# Substitutions in a minibinder against Xanthomonas lysozyme

The target was lysozyme from Xanthomonas.

Target sequence: MMPDLDDAALATSEKVACEKAVELLKECWAMRPLPGRDGNRVLRHGYGRPIEVRPQSRKVAAAALLDDVEWSQGVLRGRVFELLAVHPEAQPKLPYIYALADILGPERMRDWGELWAVIRRGDWEAAVAELLVCNWDTLYGANANDRRAVVKLVLGLERAETE

Starting binder: GSYKFSKEDIKIIARRMVKAYKEDPESARRFLNKVKKNYGGTLIEELVKVLKEMAKEDEDAKDLLKFLGA

This is the structural model for those sequences.
Amino acid sequence: MMPDLDDAALATSEKVACEKAVELLKECWAMRPLPGRDGNRVLRHGYGRPIEVRPQSRKVAAAALLDDVEWSQGVLRGRVFELLAVHPEAQPKLPYIYALADILGPERMRDWGELWAVIRRGDWEAAVAELLVCNWDTLYGANANDRRAVVKLVLGLERAETE
Amino acid sequence: GSYKFSKEDIKIIARRMVKAYKEDPESARRFLNKVKKNYGGTLIEELVKVLKEMAKEDEDAKDLLKFLGA
């Protein structure tokens, strides 16, 4: 007579085993923040991830994108702090600012004095105009669909509202 | 680039040029130079058309056109 198995309990046990294996492997691999080749010429980053042969899953890509957005947030922290001090109603615009920063390069956006001058005055139409004329095609190549998505993002900045 | 701005987007850009001119005429010229560098003469032609329409009722747009030699 086979013992009855609880599918939920088995799935939880396997999840715990995977989490433990991760912790064991962190003791084996130094965290490599940038890609580099090991002694066997395998290009690795993170905790030993062989990036030439391991496909990136949607889950990993989404986590990396969030990390990139948080990097941009950190770079823009001073600009955003000053913005919200003057215009607390601008809070709904932050997702657009952070998304555009990721595309432009957050340091380039931080250092764009003319943009922040119009933003500080609350002139969002002027901010949109400044952003519309950026060299987006060079950043993404000449692809009308990619450019259209960036234009929608820029136009969304003006329309974002407090909820 | 080959991207074609909608007429509404071109109006947003034109209104920025007029505001930049009112702040500092050289600011308008710097903005125009950025547009030309990034998008070439085609967008400039569309902007001038919009500015000429605005100039029928907006003296600052009219002054901007004179400043630009258009």

All structures, and all gains, losses or ties in binding, were computed rather than measured.

## 1. I12L and K34Q

In the starting binder, the first reference, Ile12 on helix 1 touched target Ala129, and Lys34 on helix 2 formed a salt bridge with target Glu130. With both substitutions in place, the target was predicted to be engaged far worse. No reliable pose emerged. The lost charge pair or leucine's different branching could have been responsible.

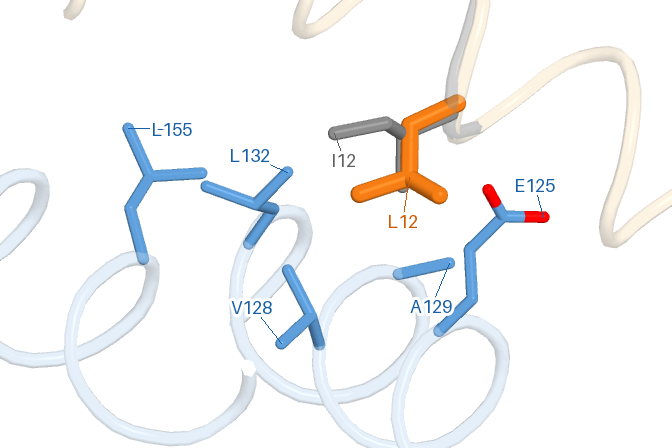
I12L overlaid on the reference pose, with the old side chain gray, the new one orange, and target residues, including Val128, Ala129 and Leu132, blue. Only one of the repeated predictions is pictured each time, with dashes for its possible hydrogen bonds; the discussion ignores those that don't recur across predictions.

## 2. M17A and E59K

Neither binder Met17 (helix 1) nor Glu59 (helix 4) touched the target consistently. The pair left the predicted hold tighter than the reference's. The new residues made no lasting contact either, so contacts did not explain the gain. This mutant became the reference.

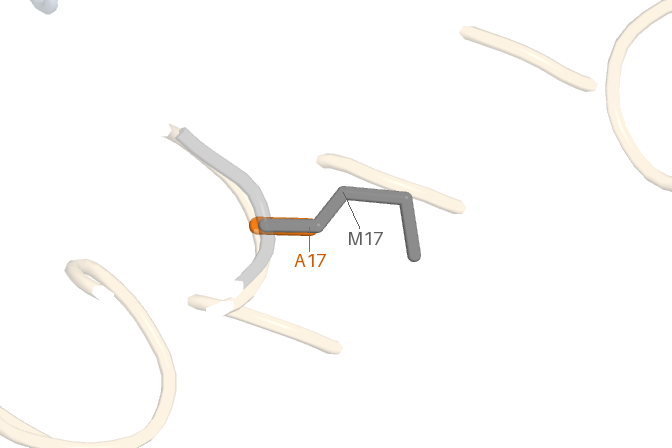
M17A, with no target residue near enough to draw.

## 3. I13E

Binder Ile13, on helix 1, rested against target Leu132 and Val133. With I13E, the modelled hold loosened sharply. The binder could not be placed with confidence, probably because burying a carboxylate against hydrophobic side chains is costly.

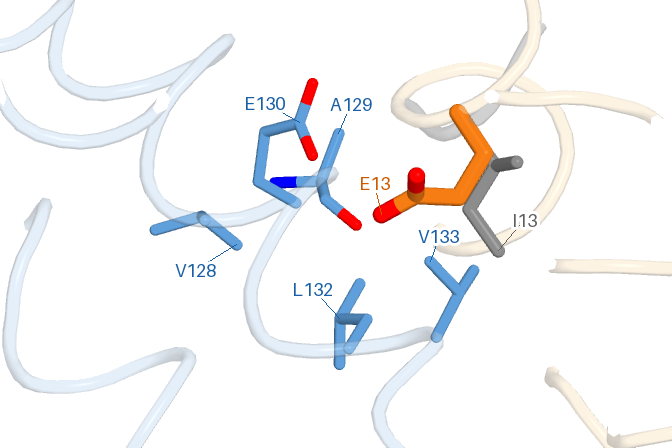
I13E overlaid on the reference pose, near target Ala129, Leu132 and Val133.

## 4. G1H and K34E

The binder's terminal Gly1 grazed target Asp137, while its Lys34 paired with target Glu130. Introducing both substitutions gave a steep decline in predicted binding. His1 made a backbone hydrogen bond to Asp137, but Glu34 had no stable partner. Turning attraction to Glu130 into repulsion was a plausible cause, though His1 may have contributed.

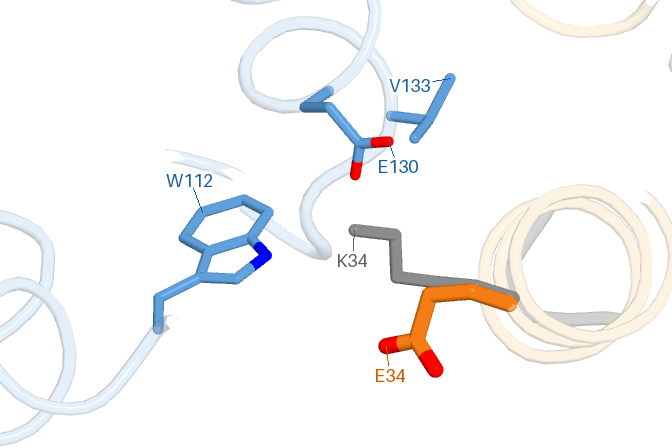
K34E beside target Trp112, Glu130 and Val133.

## 5. D9V and I13A

On binder helix 1, Asp9 lay against target Leu132 and Leu155, and Ile13 against target Leu132 and Val133. With these substitutions, computed engagement was far poorer than the reference's. There was no trustworthy pose. Alanine may have left the hydrophobic patch underfilled, but its effect could not be separated from valine's.

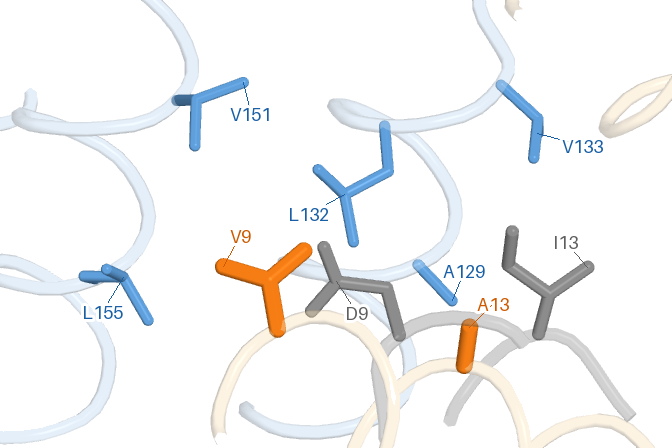
D9V and I13A near target Leu132, Val133, Val151 and Leu155.

## 6. Y3R and R15K

Tyr3, in the binder's opening loop, leaned on target Arg147, Arg148 and Val151, and Arg15 on helix 1 formed a salt bridge with target Glu125. The substitutions left the expected hold much looser, and the binding geometry uncertain. Arg3 may have been repelled by the target arginines, or Lys15 may have fitted Glu125 less well.

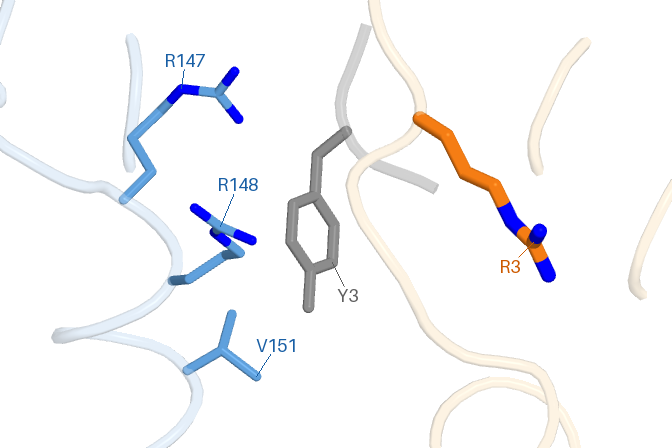
Y3R with target Arg147, Arg148 and Val151.

## 7. G1L and Y3R

Binder Gly1 brushed target Asp137, and Tyr3 covered target Arg147, Arg148 and Val151. With both replaced, the predicted hold loosened. Neither new residue kept a steady contact. Binder Lys4 gained a salt bridge to Asp137, while binder Tyr39 stopped packing against Arg147. Arginine again seemed a poor match for a basic patch, although it was not tested alone.

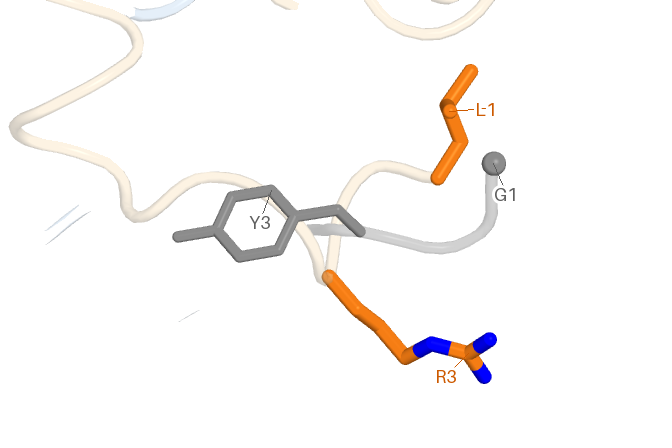
Y3R and G1L, with the old binder laid onto the new pose and no target residue within drawing range.

## 8. K19F

Lys19, on binder helix 1, formed salt bridges with target Asp123 and Glu125. Introducing K19F brought a large drop in computed binding. The ring settled against target Arg121, which apparently could not make up for losing a positive charge beside the acidic residues.

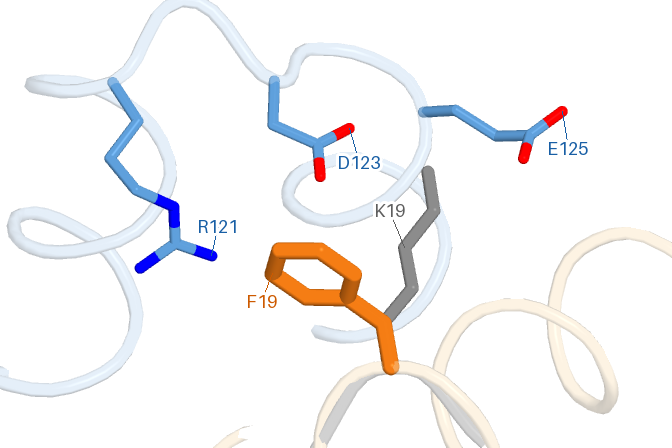
K19F among target Arg121, Asp123 and Glu125.

## 9. R15S and K19D

Binder Arg15 paired with target Glu125, and binder Lys19 with both Asp123 and Glu125. With serine and aspartate in place, the target was predicted to be engaged far worse than by the reference. No dependable pose was found. Removing both positive charges and adding a negative one probably made this acidic patch repulsive.

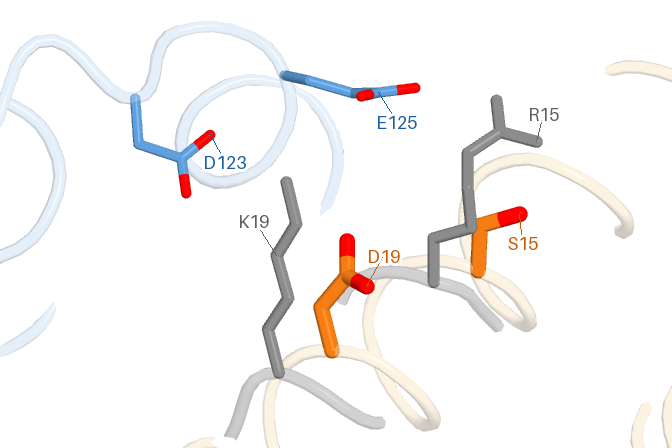
K19D and R15S near target Asp123 and Glu125.

## 10. G1Y

Binder Gly1 made only glancing contact with target Asp137. G1Y left the modelled hold looser. Tyrosine found no lasting partner, so contacts explained little. The terminus may favor a small, flexible residue, which would also fit the histidine and leucine mutants.

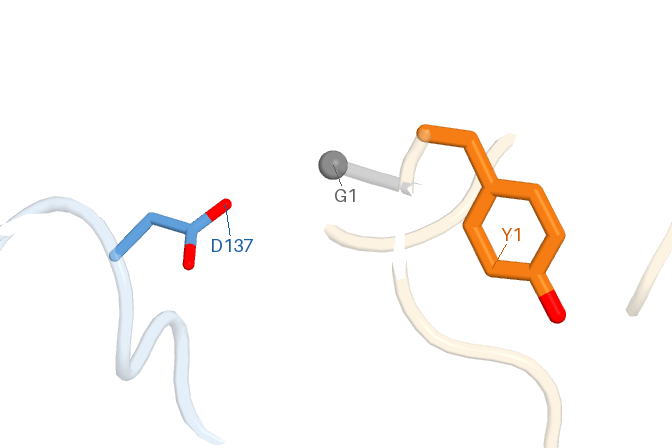
G1Y with target Asp137.

## 11. D9E and Y39Q

Binder Asp9 touched target Leu132 and Leu155. Tyr39, on binder helix 2, packed against target Val133 and Arg147, and hydrogen-bonded to Arg147 and the backbone of Leu132 and Cys134. With both substitutions, the predicted hold tightened.

Glu9 kept aspartate's contacts, and Gln39 retained the Val133 packing and the bonds to Cys134 and Arg147. Binder Lys34 gained a salt bridge to target Glu114, and binder Asn38 now touched Cys134. The slimmer glutamine may have let helix 2 seat better, but neither substitution was isolated. Both were carried into the new reference.

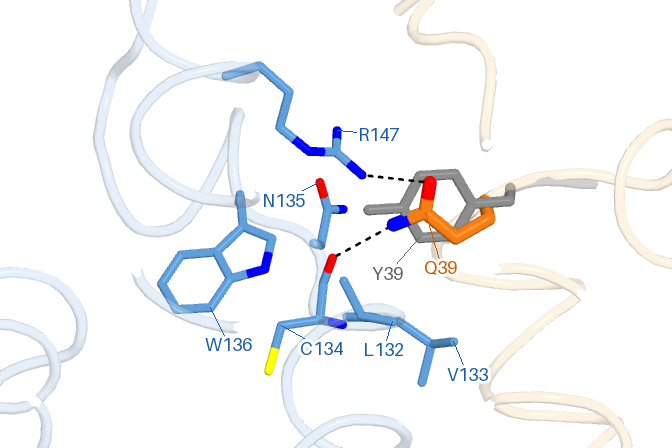
Y39Q beside target Leu132, Val133, Cys134 and Arg147.

## 12. E9A and N38W

Binder Glu9 rested on target Leu132 and Leu155. Asn38, on helix 2, hydrogen-bonded to the backbone of target Val133 and touched Cys134 and Asn135. Introducing the pair produced a decline in expected binding. Ala9 scarcely reached Leu132, and Trp38 retained only Asn135. These losses apparently outweighed new contacts from binder Glu8 to target Arg159 and binder Ile12 to target Val128.

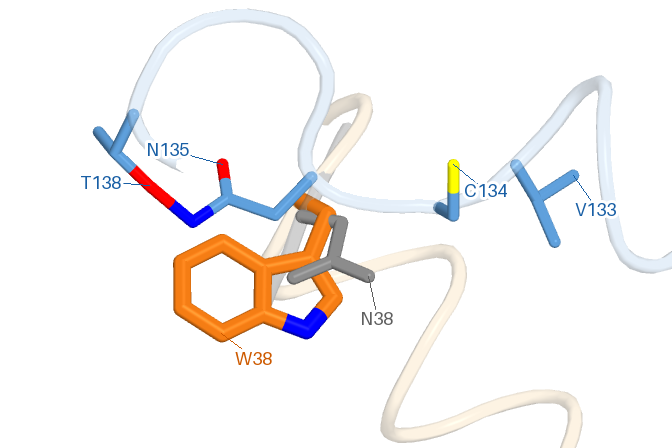
N38W near target Val133, Cys134, Asn135 and Thr138.

## 13. E23D and F31V

Binder Glu23 (helix 1) formed a salt bridge with target Arg121, and Phe31 (helix 2) lay over target Glu130 and Val133. With both shortened, modelled engagement fell far below the reference's. Neither replacement held a contact, presumably for lack of reach.

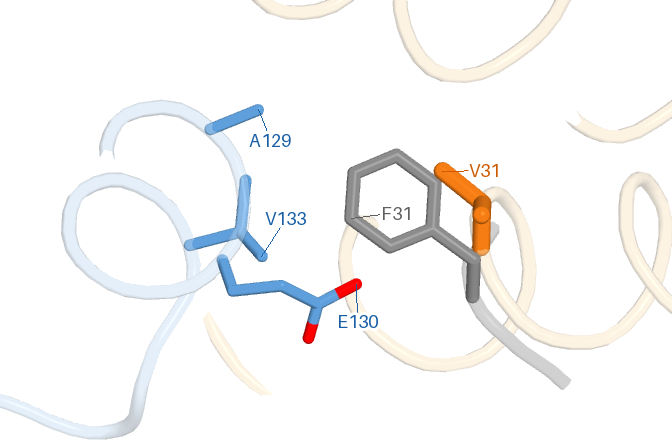
F31V facing target Ala129, Glu130 and Val133.

## 14. F31T

Here binder Phe31, which covered target Glu130 and Val133, was changed alone. F31T left the predicted hold much looser. Threonine only skimmed Glu130, and binder Gln39 lost its Val133 packing and its hydrogen bond to target Arg147. As the valine mutant also suggested, the ring's bulk was probably needed, perhaps to seat helix 2.

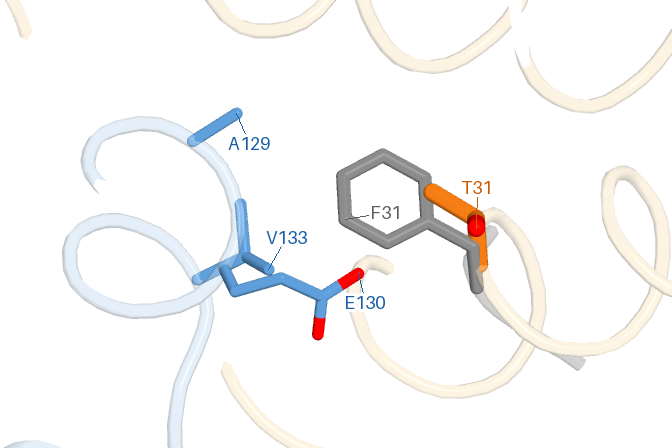
F31T facing target Ala129, Glu130 and Val133.

## 15. A20L

Ala20, on binder helix 1, had no persistent target contact. With A20L, the computed hold tightened, making this mutant the reference. Leu20 also stayed off the target, but binder Ile12 gained packing against target Val128 and Leu132, and binder Arg16 against target Glu130. The salt bridge from binder Glu23 to target Arg121 disappeared. Leucine may have acted indirectly, by adjusting how the binder's helices packed together.

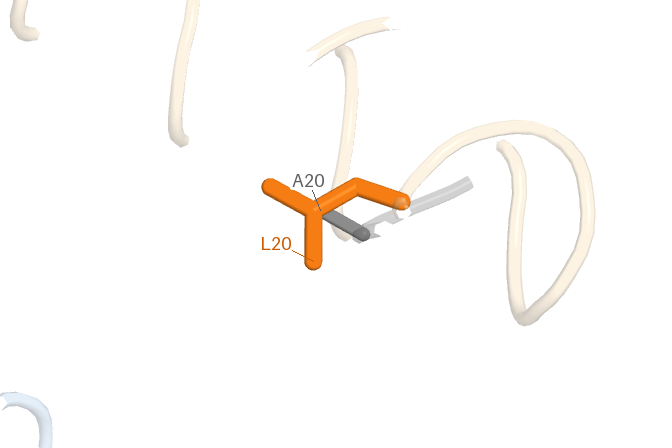
A20L, with no target residue close enough to show.

## 16. I12A

Binder Ile12 now nestled against target Val128, Ala129 and Leu132. Introducing I12A lowered predicted binding. Alanine made only faint contact with Ala129 and Leu132, so the likely cost was less buried hydrophobic surface.

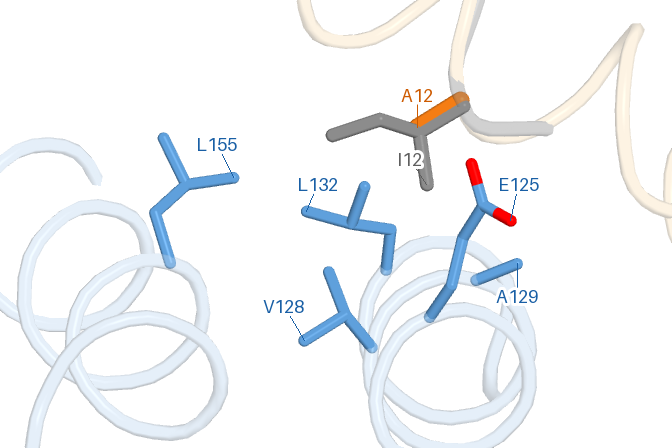
I12A near target Val128, Ala129 and Leu132.

## 17. K19R

Binder Lys19 formed a salt bridge with target Asp123. With K19R in place, the target was predicted to be engaged about as well as by the reference, which was kept. Arginine paired with target Glu125 instead. Together with the phenylalanine and aspartate mutants, this suggested that positive charge mattered more than the exact partner.

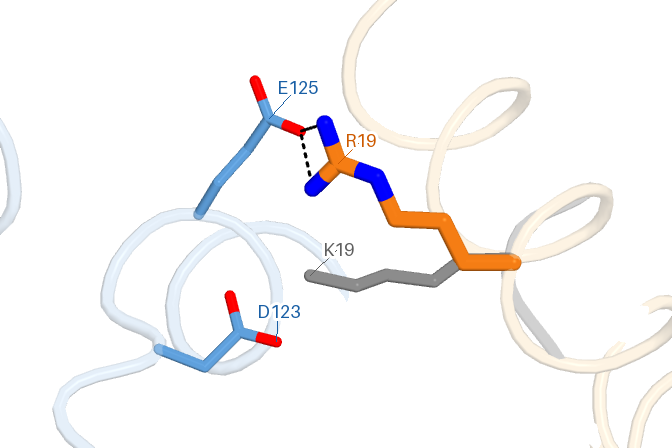
K19R with target Asp123 and Glu125.

## What this target wants from a binder

The best design was mutant 15, carrying D9E, M17A, A20L, Y39Q and E59K. It was predicted to bind far better than the start, with a confidently modelled interface.

Final binder: GSYKFSKEEIKIIARRAVKLYKEDPESARRFLNKVKKNQGGTLIEELVKVLKEMAKEDKDAKDLLKFLGA

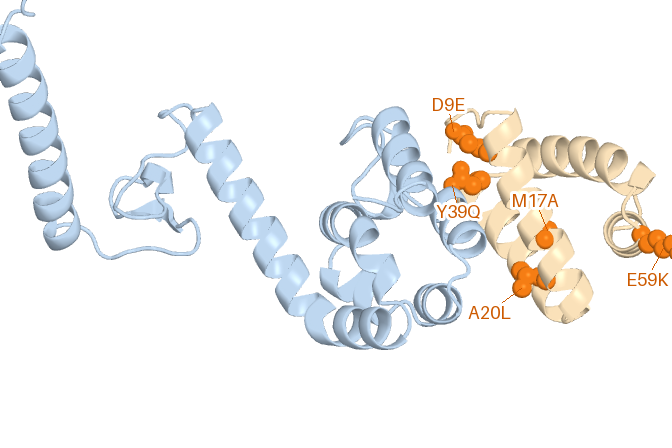
The final complex, with the target pale blue, the binder pale orange and the substituted side chains as orange spheres.

The predictions favored substantial hydrophobic side chains over target Val128, Ala129, Leu132 and Val133. Single substitutions supported binder Ile12, Ile13 and Phe31, while Phe5 and Val35 touched this patch but went untested. Around that core, the favored designs placed positive residues at binder positions 15, 16, 19 and 34, facing target Glu114, Asp123, Glu125 and Glu130. Either lysine or arginine served at 19.

Evidence from paired substitutions was less direct. It favored binder Tyr3 against target Arg147, Arg148 and Val151, a side chain at 9 that reached target Leu155, and amides at 38 and 39 that hydrogen-bonded to the target backbone. Changes outside the contact surface, such as A20L, also improved predicted binding.

The predictions argued against shrinking or charging the hydrophobic core, removing or reversing positive charges opposite the target's acids, placing arginine at binder position 3, and adding bulk at position 1.